Designing a minibinder against bacterial FabZ

The starting design is a 65-residue minibinder that rests two helices and a C-terminal loop against its target, the 3-hydroxyacyl-[acyl-carrier-protein] dehydratase FabZ. All structures and outcomes here come from computation, not from experiment.

Target sequence: MDLEEIKKILPHRYPFLLLDRVLEVRPGEFCKALKNISGNEAVFQGHFPQQAVFPGVMIVEALAQTAGIVIDSGKGAAESGSIVFFAGINNAKFRVPVVPGDQLILETTLSNQRRNFWVFEGKASVDGKLAAQAEIKLMLQPS

Starting binder sequence: SAEEEDRLYEALFSLLLEYMRKGFATSGAESAPYRRKAQPVLRRIWRTFLGDDGKTDLSAAFNPV

This is the structural model for those sequences.
């Protein structure tokens, strides 16, 4: 799934659409996506001028956008176009810095779902090493 | 009963959405009361329907993804 296909699923656009490619989708269960971390990204102007490091909060946002692909694939057409909100973030851990030149692999696995609420285990890795993880709790607002 | 559970969910979720809409329609100090009212409603939904073990951090709630 390329960027143009992702744009048909997620409402996010430049500069806040973080996913570059979706590598695997198991509908309603799992998504694996990637973001290439370029030295040309505007965020590095401010984070930080002396040392470029990808913000941990943006890794969590990228995981949530990856989970949005799972939610879209798991719901019927009648719920298409709904807005997704954070309902909570638990146990966020940032194990290694993510830097320009890294390819960030984003994996979200559904762990619980009830009504409009979805819970994911999120993992972000670089070169096969876990860089960040969080439990991501989302609420689907009806359109 | 399942009917009573559905009615409870719909009442709580509708109340949550109302507080969220009012919070978004206001700004700064004016939106804070709606965010404060929304939190216990969200926590009750979570506890009742999703099995909250008391360790859930909902402080990031109501931020769009």
């Amino acid at each position: 799934m390329d960027l143009e296909e992702i744009k048909k699923i997620l409402p996010h656009r430049y500069p806040f659409l973080l996913l570059d490619r979706v590598l695997e989708v198991r509908p309603g269960e799992f998504c694996k996506a990637l973001k290439n971390i370029s030295g040309n990204e505007a965020v590095f102007q401010g984070h930080f001028p002396q040392q470029a490091v990808f913000p941990g909060v943006m890794i969590v946002e990228a995981l949530a956008q990856t989970a949005g692909i799972v939610i879209d694939s798991g719901k019927g057409a009648a719920e298409s176009g709904s807005i997704v909100f954070f309902a909570g973030i638990n146990n966020a851990k940032f194990r290694v810095p993510v830097v320009p030149g890294d390819q960030l692999i984003l994996e979200t696995t559904l762990s619980n779902q009830r009504r409009n609420f979805w819970v994911f285990e999120g993992k972000a890795s670089v070169d096969g090493k876990l860089a960040a993880q969080a439990e991501i709790k989302l609420m689907l607002q009806p359109s | 009963s399942a009917e009573e559970e559905d009615r409870l969910y719909e009442a709580l979720f509708s109340l949550l959405l109302e507080y969220m809409r009012k919070g978004f329609a206001t700004s700064g100090a004016e939106s804070a009361p709606y965010r404060r009212k929304a939190q216990p409603v969200l926590r009750r939904i979570w506890r009742t329907f999703l099995g909250d073990d008391g360790k859930t951090d909902l402080s990031a709630a109501f931020n769009p993804v």

The binder's helices gather around target F117 and reach M139 and F85, while binder D6 forms a salt bridge with target R115. The loop makes backbone hydrogen bonds to target V84 and F86. Substitutions always refer to the binder, and each variant is compared with the template, the best design so far.

What does A60I do to a loop position that only grazes target F86?

Result: Predicted binding is essentially unchanged, and the template stays. I60 merely brushes target A87, so its added bulk seems to find little use.

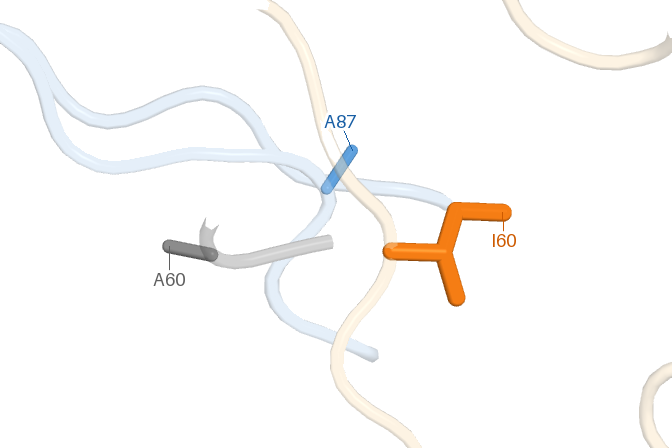
A60I near target A87, with the old binder overlaid on the new pose, the old side chain gray, the new one orange and target residues blue. Dashes in these pictures mark polar contacts in a single prediction; the discussion ignores those that don't recur across predictions.

M20 in helix 1 lies against target F85 and M139, and loop residue L58 skims A87 and G88. How do M20I and L58F fare together?

Result: The pair is predicted to be tolerated, without a gain, and is not kept. I20 retains both partners, F58 stays peripheral, and binder L17 meets target Q141. One hydrophobic side chain apparently stands in for another.

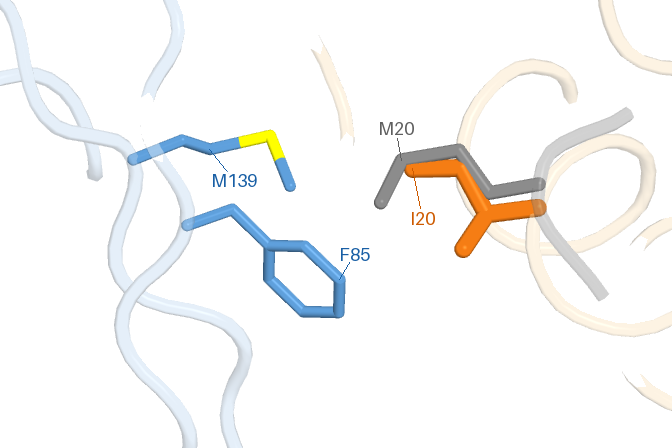
M20I beside target F85 and M139.

F49 in helix 2 makes slight contact with target R114. What follows from F49V?

Result: The variant is predicted to bind worse and is dropped. It cannot be placed reliably on the target, and the slight original contact does not explain the loss.

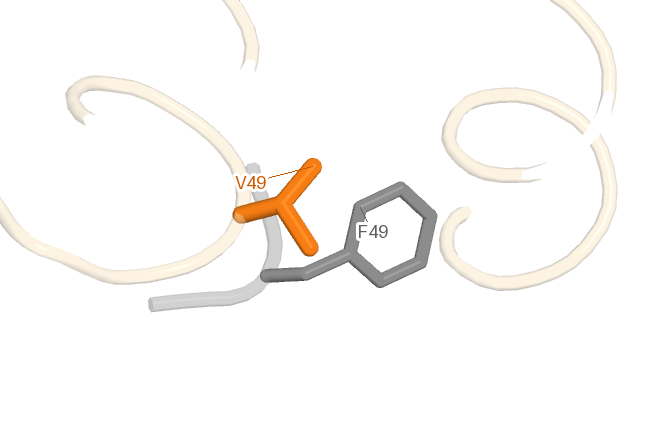
F49V, with no target residue close enough to show.

W46 in helix 2 presses against target F117, V119 and K137. What is the effect of W46M?

Result: Predicted affinity increases, and this becomes the template. M46 only brushes target A87 and K137, but binder L42 gains contact with A87, L17 with Q141, and D52 forms a salt bridge with K137. The slimmer, flexible side chain may let its neighbours settle closer.

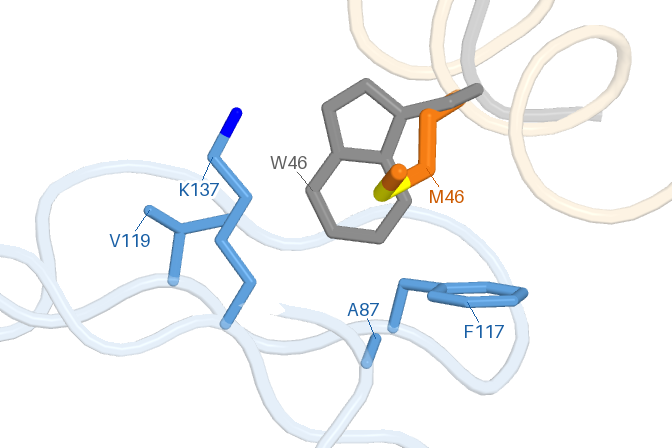
W46M among target A87, F117, V119 and K137.

F13 in helix 1 touches target N116, F117, M139 and P142, while P33 in helix 2 has no lasting target contact. What happens with F13W and P33Y?

Result: The variant is predicted to bind better, and both substitutions carry forward. W13 trades P142 for L140 and adds a hydrogen bond to N116, while Y33 stays off the target. Binder F62 gains target M139, and A61 loosens from A87. Tryptophan's broad ring and polar NH may suit this partly polar patch, but either substitution could be responsible.

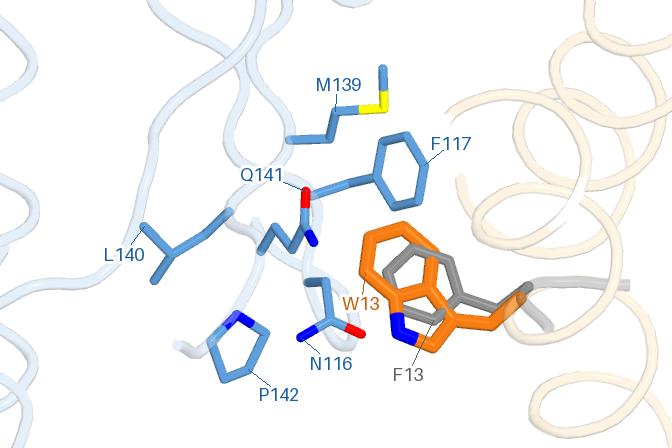
F13W beside target N116, F117, M139, L140 and P142.

L42 in helix 2 sits against target A87 and F117. How does L42W fare?

Result: Predicted binding is sharply reduced, so the template stands. No dependable binding arrangement emerges, possibly because tryptophan is too large for the space leucine fills.

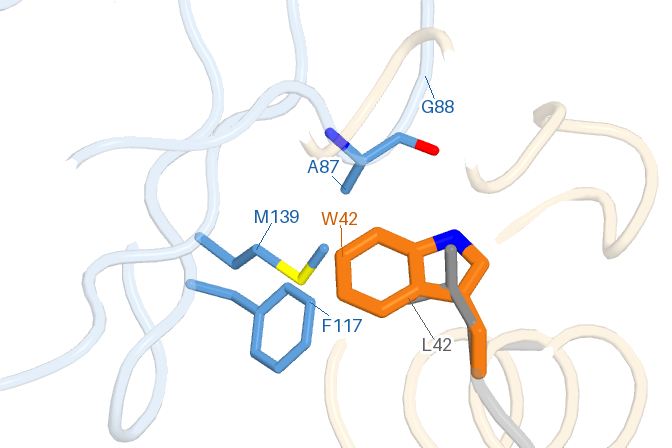
L42W overlaid on the earlier pose, near target A87, F117 and M139.

Loop residue A61 lightly contacts target F86 and A87. What does A61G change?

Result: It is predicted to be highly damaging and is discarded. G61 keeps the same faint contacts, while binder M46 and A60 gain target K137 and I89. Contacts do not explain the loss; glycine may make the loop too flexible.

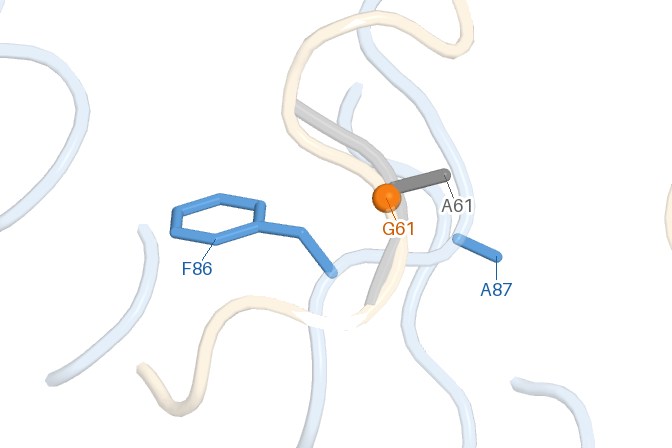
A61G next to target F86 and A87.

L16 in helix 1 sits at the fringe of target F117 and M139. What comes of L16N?

Result: Predicted affinity decreases steeply, and leucine stays. N16 grazes only M139, although binder A61 regains target A87. Asparagine is polar and a poorer helix former, so it may unsettle the binder's own packing.

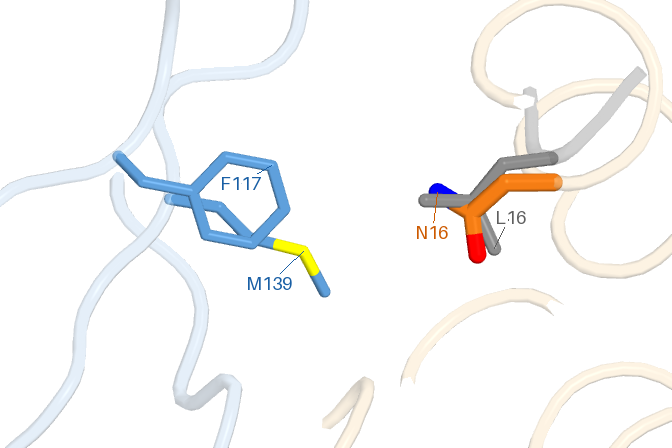
L16N near target F117 and M139.

Loop residue T56 touches target G88 and K137 and hydrogen-bonds to the latter. What about T56Y?

Result: The variant is predicted to bind far worse and is set aside. Its position on the target is uncertain. Tyrosine probably cannot put its hydroxyl where the much shorter threonine does.

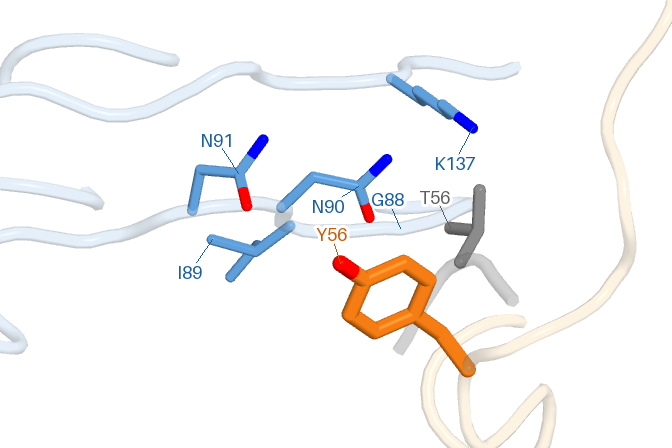
T56Y near target G88, N90 and K137.

In helix 2, L42 contacts target A87 and F117, while L50 contacts R114 and F117 and makes a backbone hydrogen bond to N112. What do L42F and L50I do together?

Result: They are predicted to diminish binding greatly, and neither is kept. No trustworthy complex is obtained. A ring at 42 may again crowd the site, though isoleucine's different branching at 50 could also contribute.

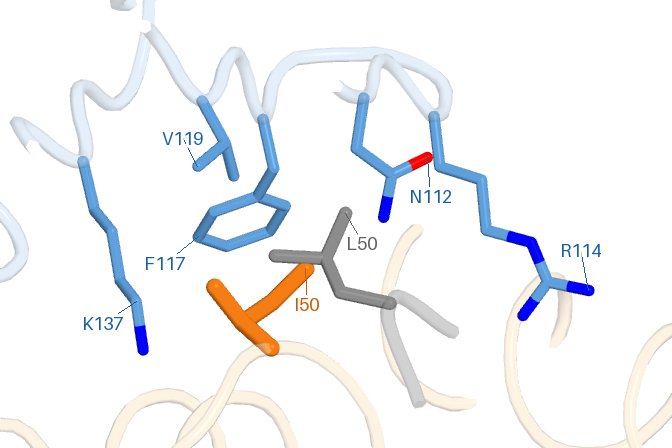
L50I among target N112, R114, F117 and V119.

E5 in helix 1 skims target R115. Loop residues F62 and N63 form backbone hydrogen bonds with target F86, and F62 also touches M139. How do E5D, F62M and N63V fare?

Result: Predicted binding is greatly reduced, and the template remains. All those contacts survive, and binder A61 gains target A87, so the contacts neither explain the loss nor single out a substitution.

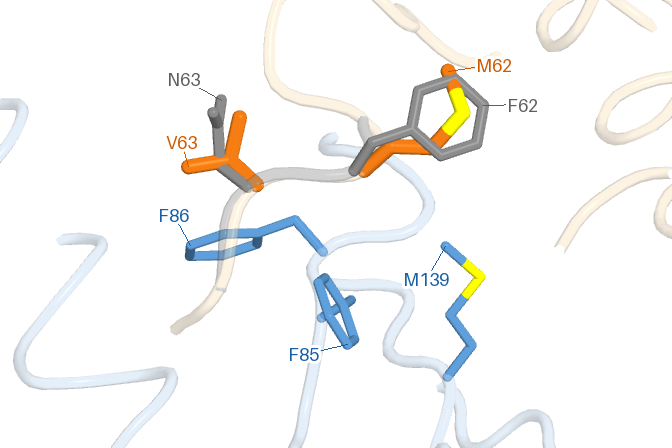
F62M and N63V beside target F85, F86 and M139.

Loop residue D57 pairs its backbone with target I89. What is the effect of D57Q?

Result: Predicted affinity decreases markedly, so aspartate stays. The I89 bond persists, and binder S59 gains hydrogen bonds to the target backbone at F86 and A87, but binder F62 loses its bond to F86. Aspartate may help hold the loop's shape.

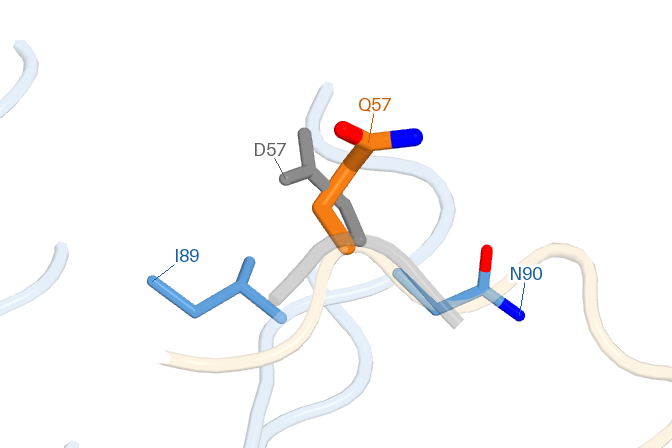
D57Q near target I89 and N90.

What if T56, with its contact to target G88 and hydrogen bond to K137, undergoes T56V?

Result: This is predicted to be very damaging and is not adopted. The variant has no well-defined placement. Valine is close to threonine in size but lacks the hydroxyl, suggesting, alongside T56Y, that a precisely placed hydrogen bond matters.

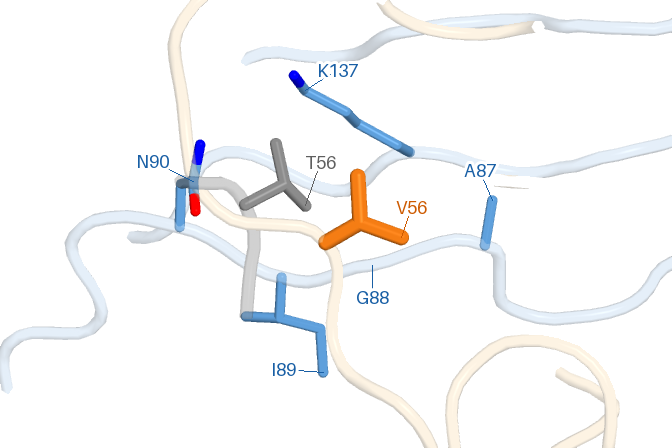
T56V overlaid on the earlier pose, near target G88, N90 and K137.

I45 in helix 2 leans on target F117, and loop residue K55 grazes N90. What follows from I45F and K55S?

Result: The variant is predicted to bind much worse and is dropped. Its binding mode is unresolved. Phenylalanine may crowd F117, but the effect of K55S cannot be separated out.

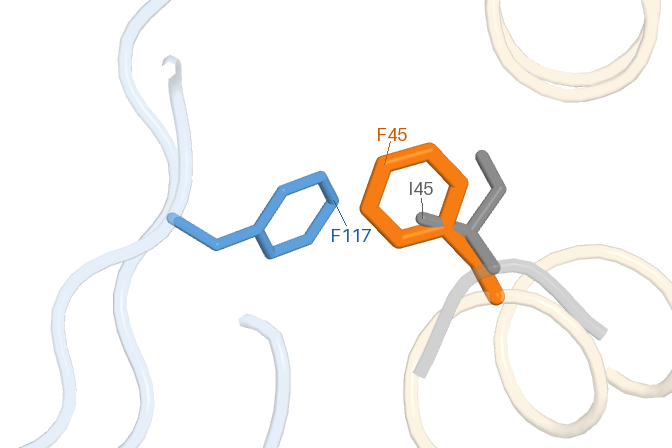
I45F beside target F117.

L16 lightly touches target F117 and M139, while F62 contacts M139 and pairs with the F86 backbone. What do L16M and F62Y do?

Result: Predicted binding is strongly reduced, and both are discarded. M16 now rests on M139 and Y62 keeps the old contacts, but binder M20 loses target M139 and F24 loses F85. Helix 1 may shift, a cost apparently not offset by new contacts from binder M46 and A61.

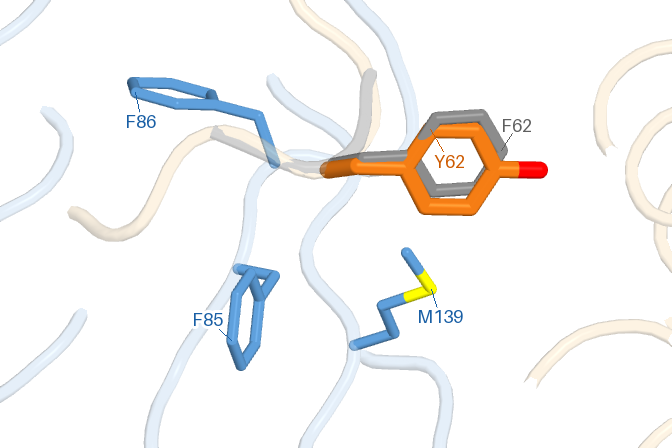
F62Y near target F85, F86 and M139.

G23 in helix 1 has no persistent contact with the target. What does G23I do?

Result: It is predicted to boost binding and joins the template. I23 also stays off the target, but binder A60 and A61 gain contact with target I89 and A87. The benefit is probably indirect, since replacing glycine can steady a helix.

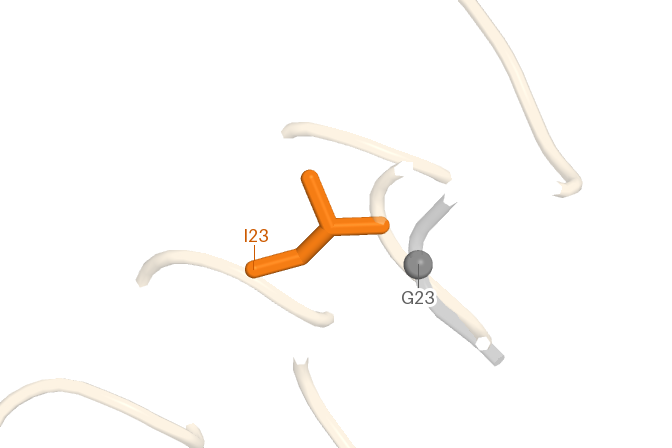
G23I, with no target residue close enough to show.

In helix 2, T48 makes no regular target contact and F49 grazes target R114 and R115, while loop residue A60 now touches F86 and I89. How do T48L, F49V and A60I fare together?

Result: Predicted binding is improved, and all three are kept. L48 stays off the target, V49 rests on R115 and F117, and I60 covers F86, G88 and I89. Binder L50 gains target V119 but loses its N112 hydrogen bond, and D57 fits closer to I89. On the starting design F49V was predicted to be damaging and A60I neutral, so their effects may depend on context, or T48L may supply the gain.

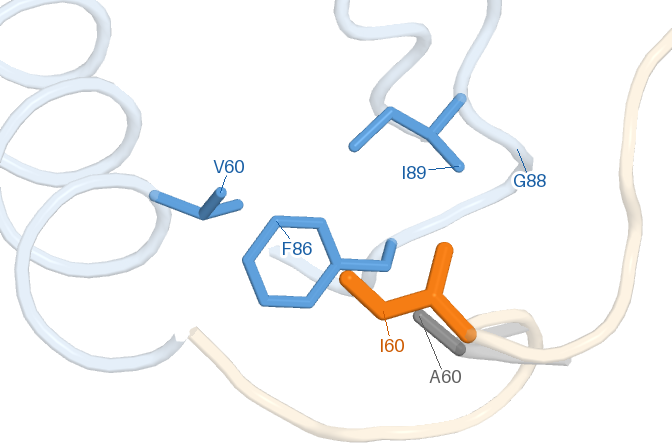
A60I among target V60, F86, G88 and I89.

The best design carries F13W, G23I, P33Y, W46M, T48L, F49V and A60I. It is predicted to bind far better than the start, with a confidently modelled interface.

Final binder sequence: SAEEEDRLYEALWSLLLEYMRKIFATSGAESAYYRRKAQPVLRRIMRLVLGDDGKTDLSIAFNPV

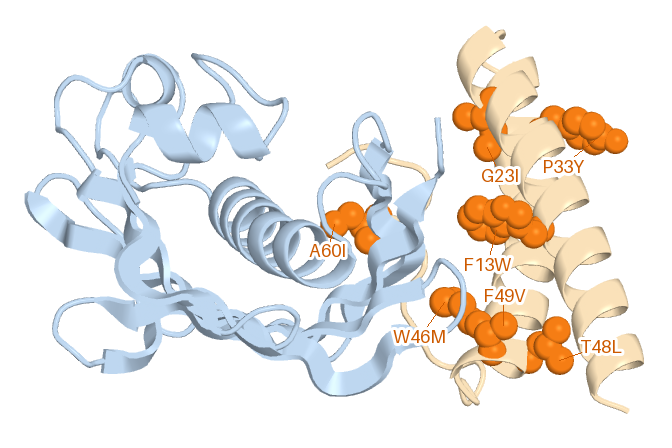
The whole final complex, with the target pale blue, the binder pale orange and side chains that differ from the start as orange spheres.

The predictions favor hydrophobic side chains around target F117 and M139: tryptophan at binder position 13, and medium-sized, non-aromatic residues at 42, 45, 46, 49 and 50. Binder M20 and F24 cover target F85, and D6 and D52 supply negative charges for target R115 and K137. In the loop, they favor threonine at 56, aspartate at 57, alanine at 61 and backbone pairing with target V84, F86 and I89. Away from the interface, isoleucine is preferred to glycine at 23.

They disfavor a bulky ring at 42, asparagine at 16, glycine at 61, glutamine at 57, and tyrosine or valine at 56. Changes at 45, 50 and 62 also call for caution, though their predicted losses arise only in combinations.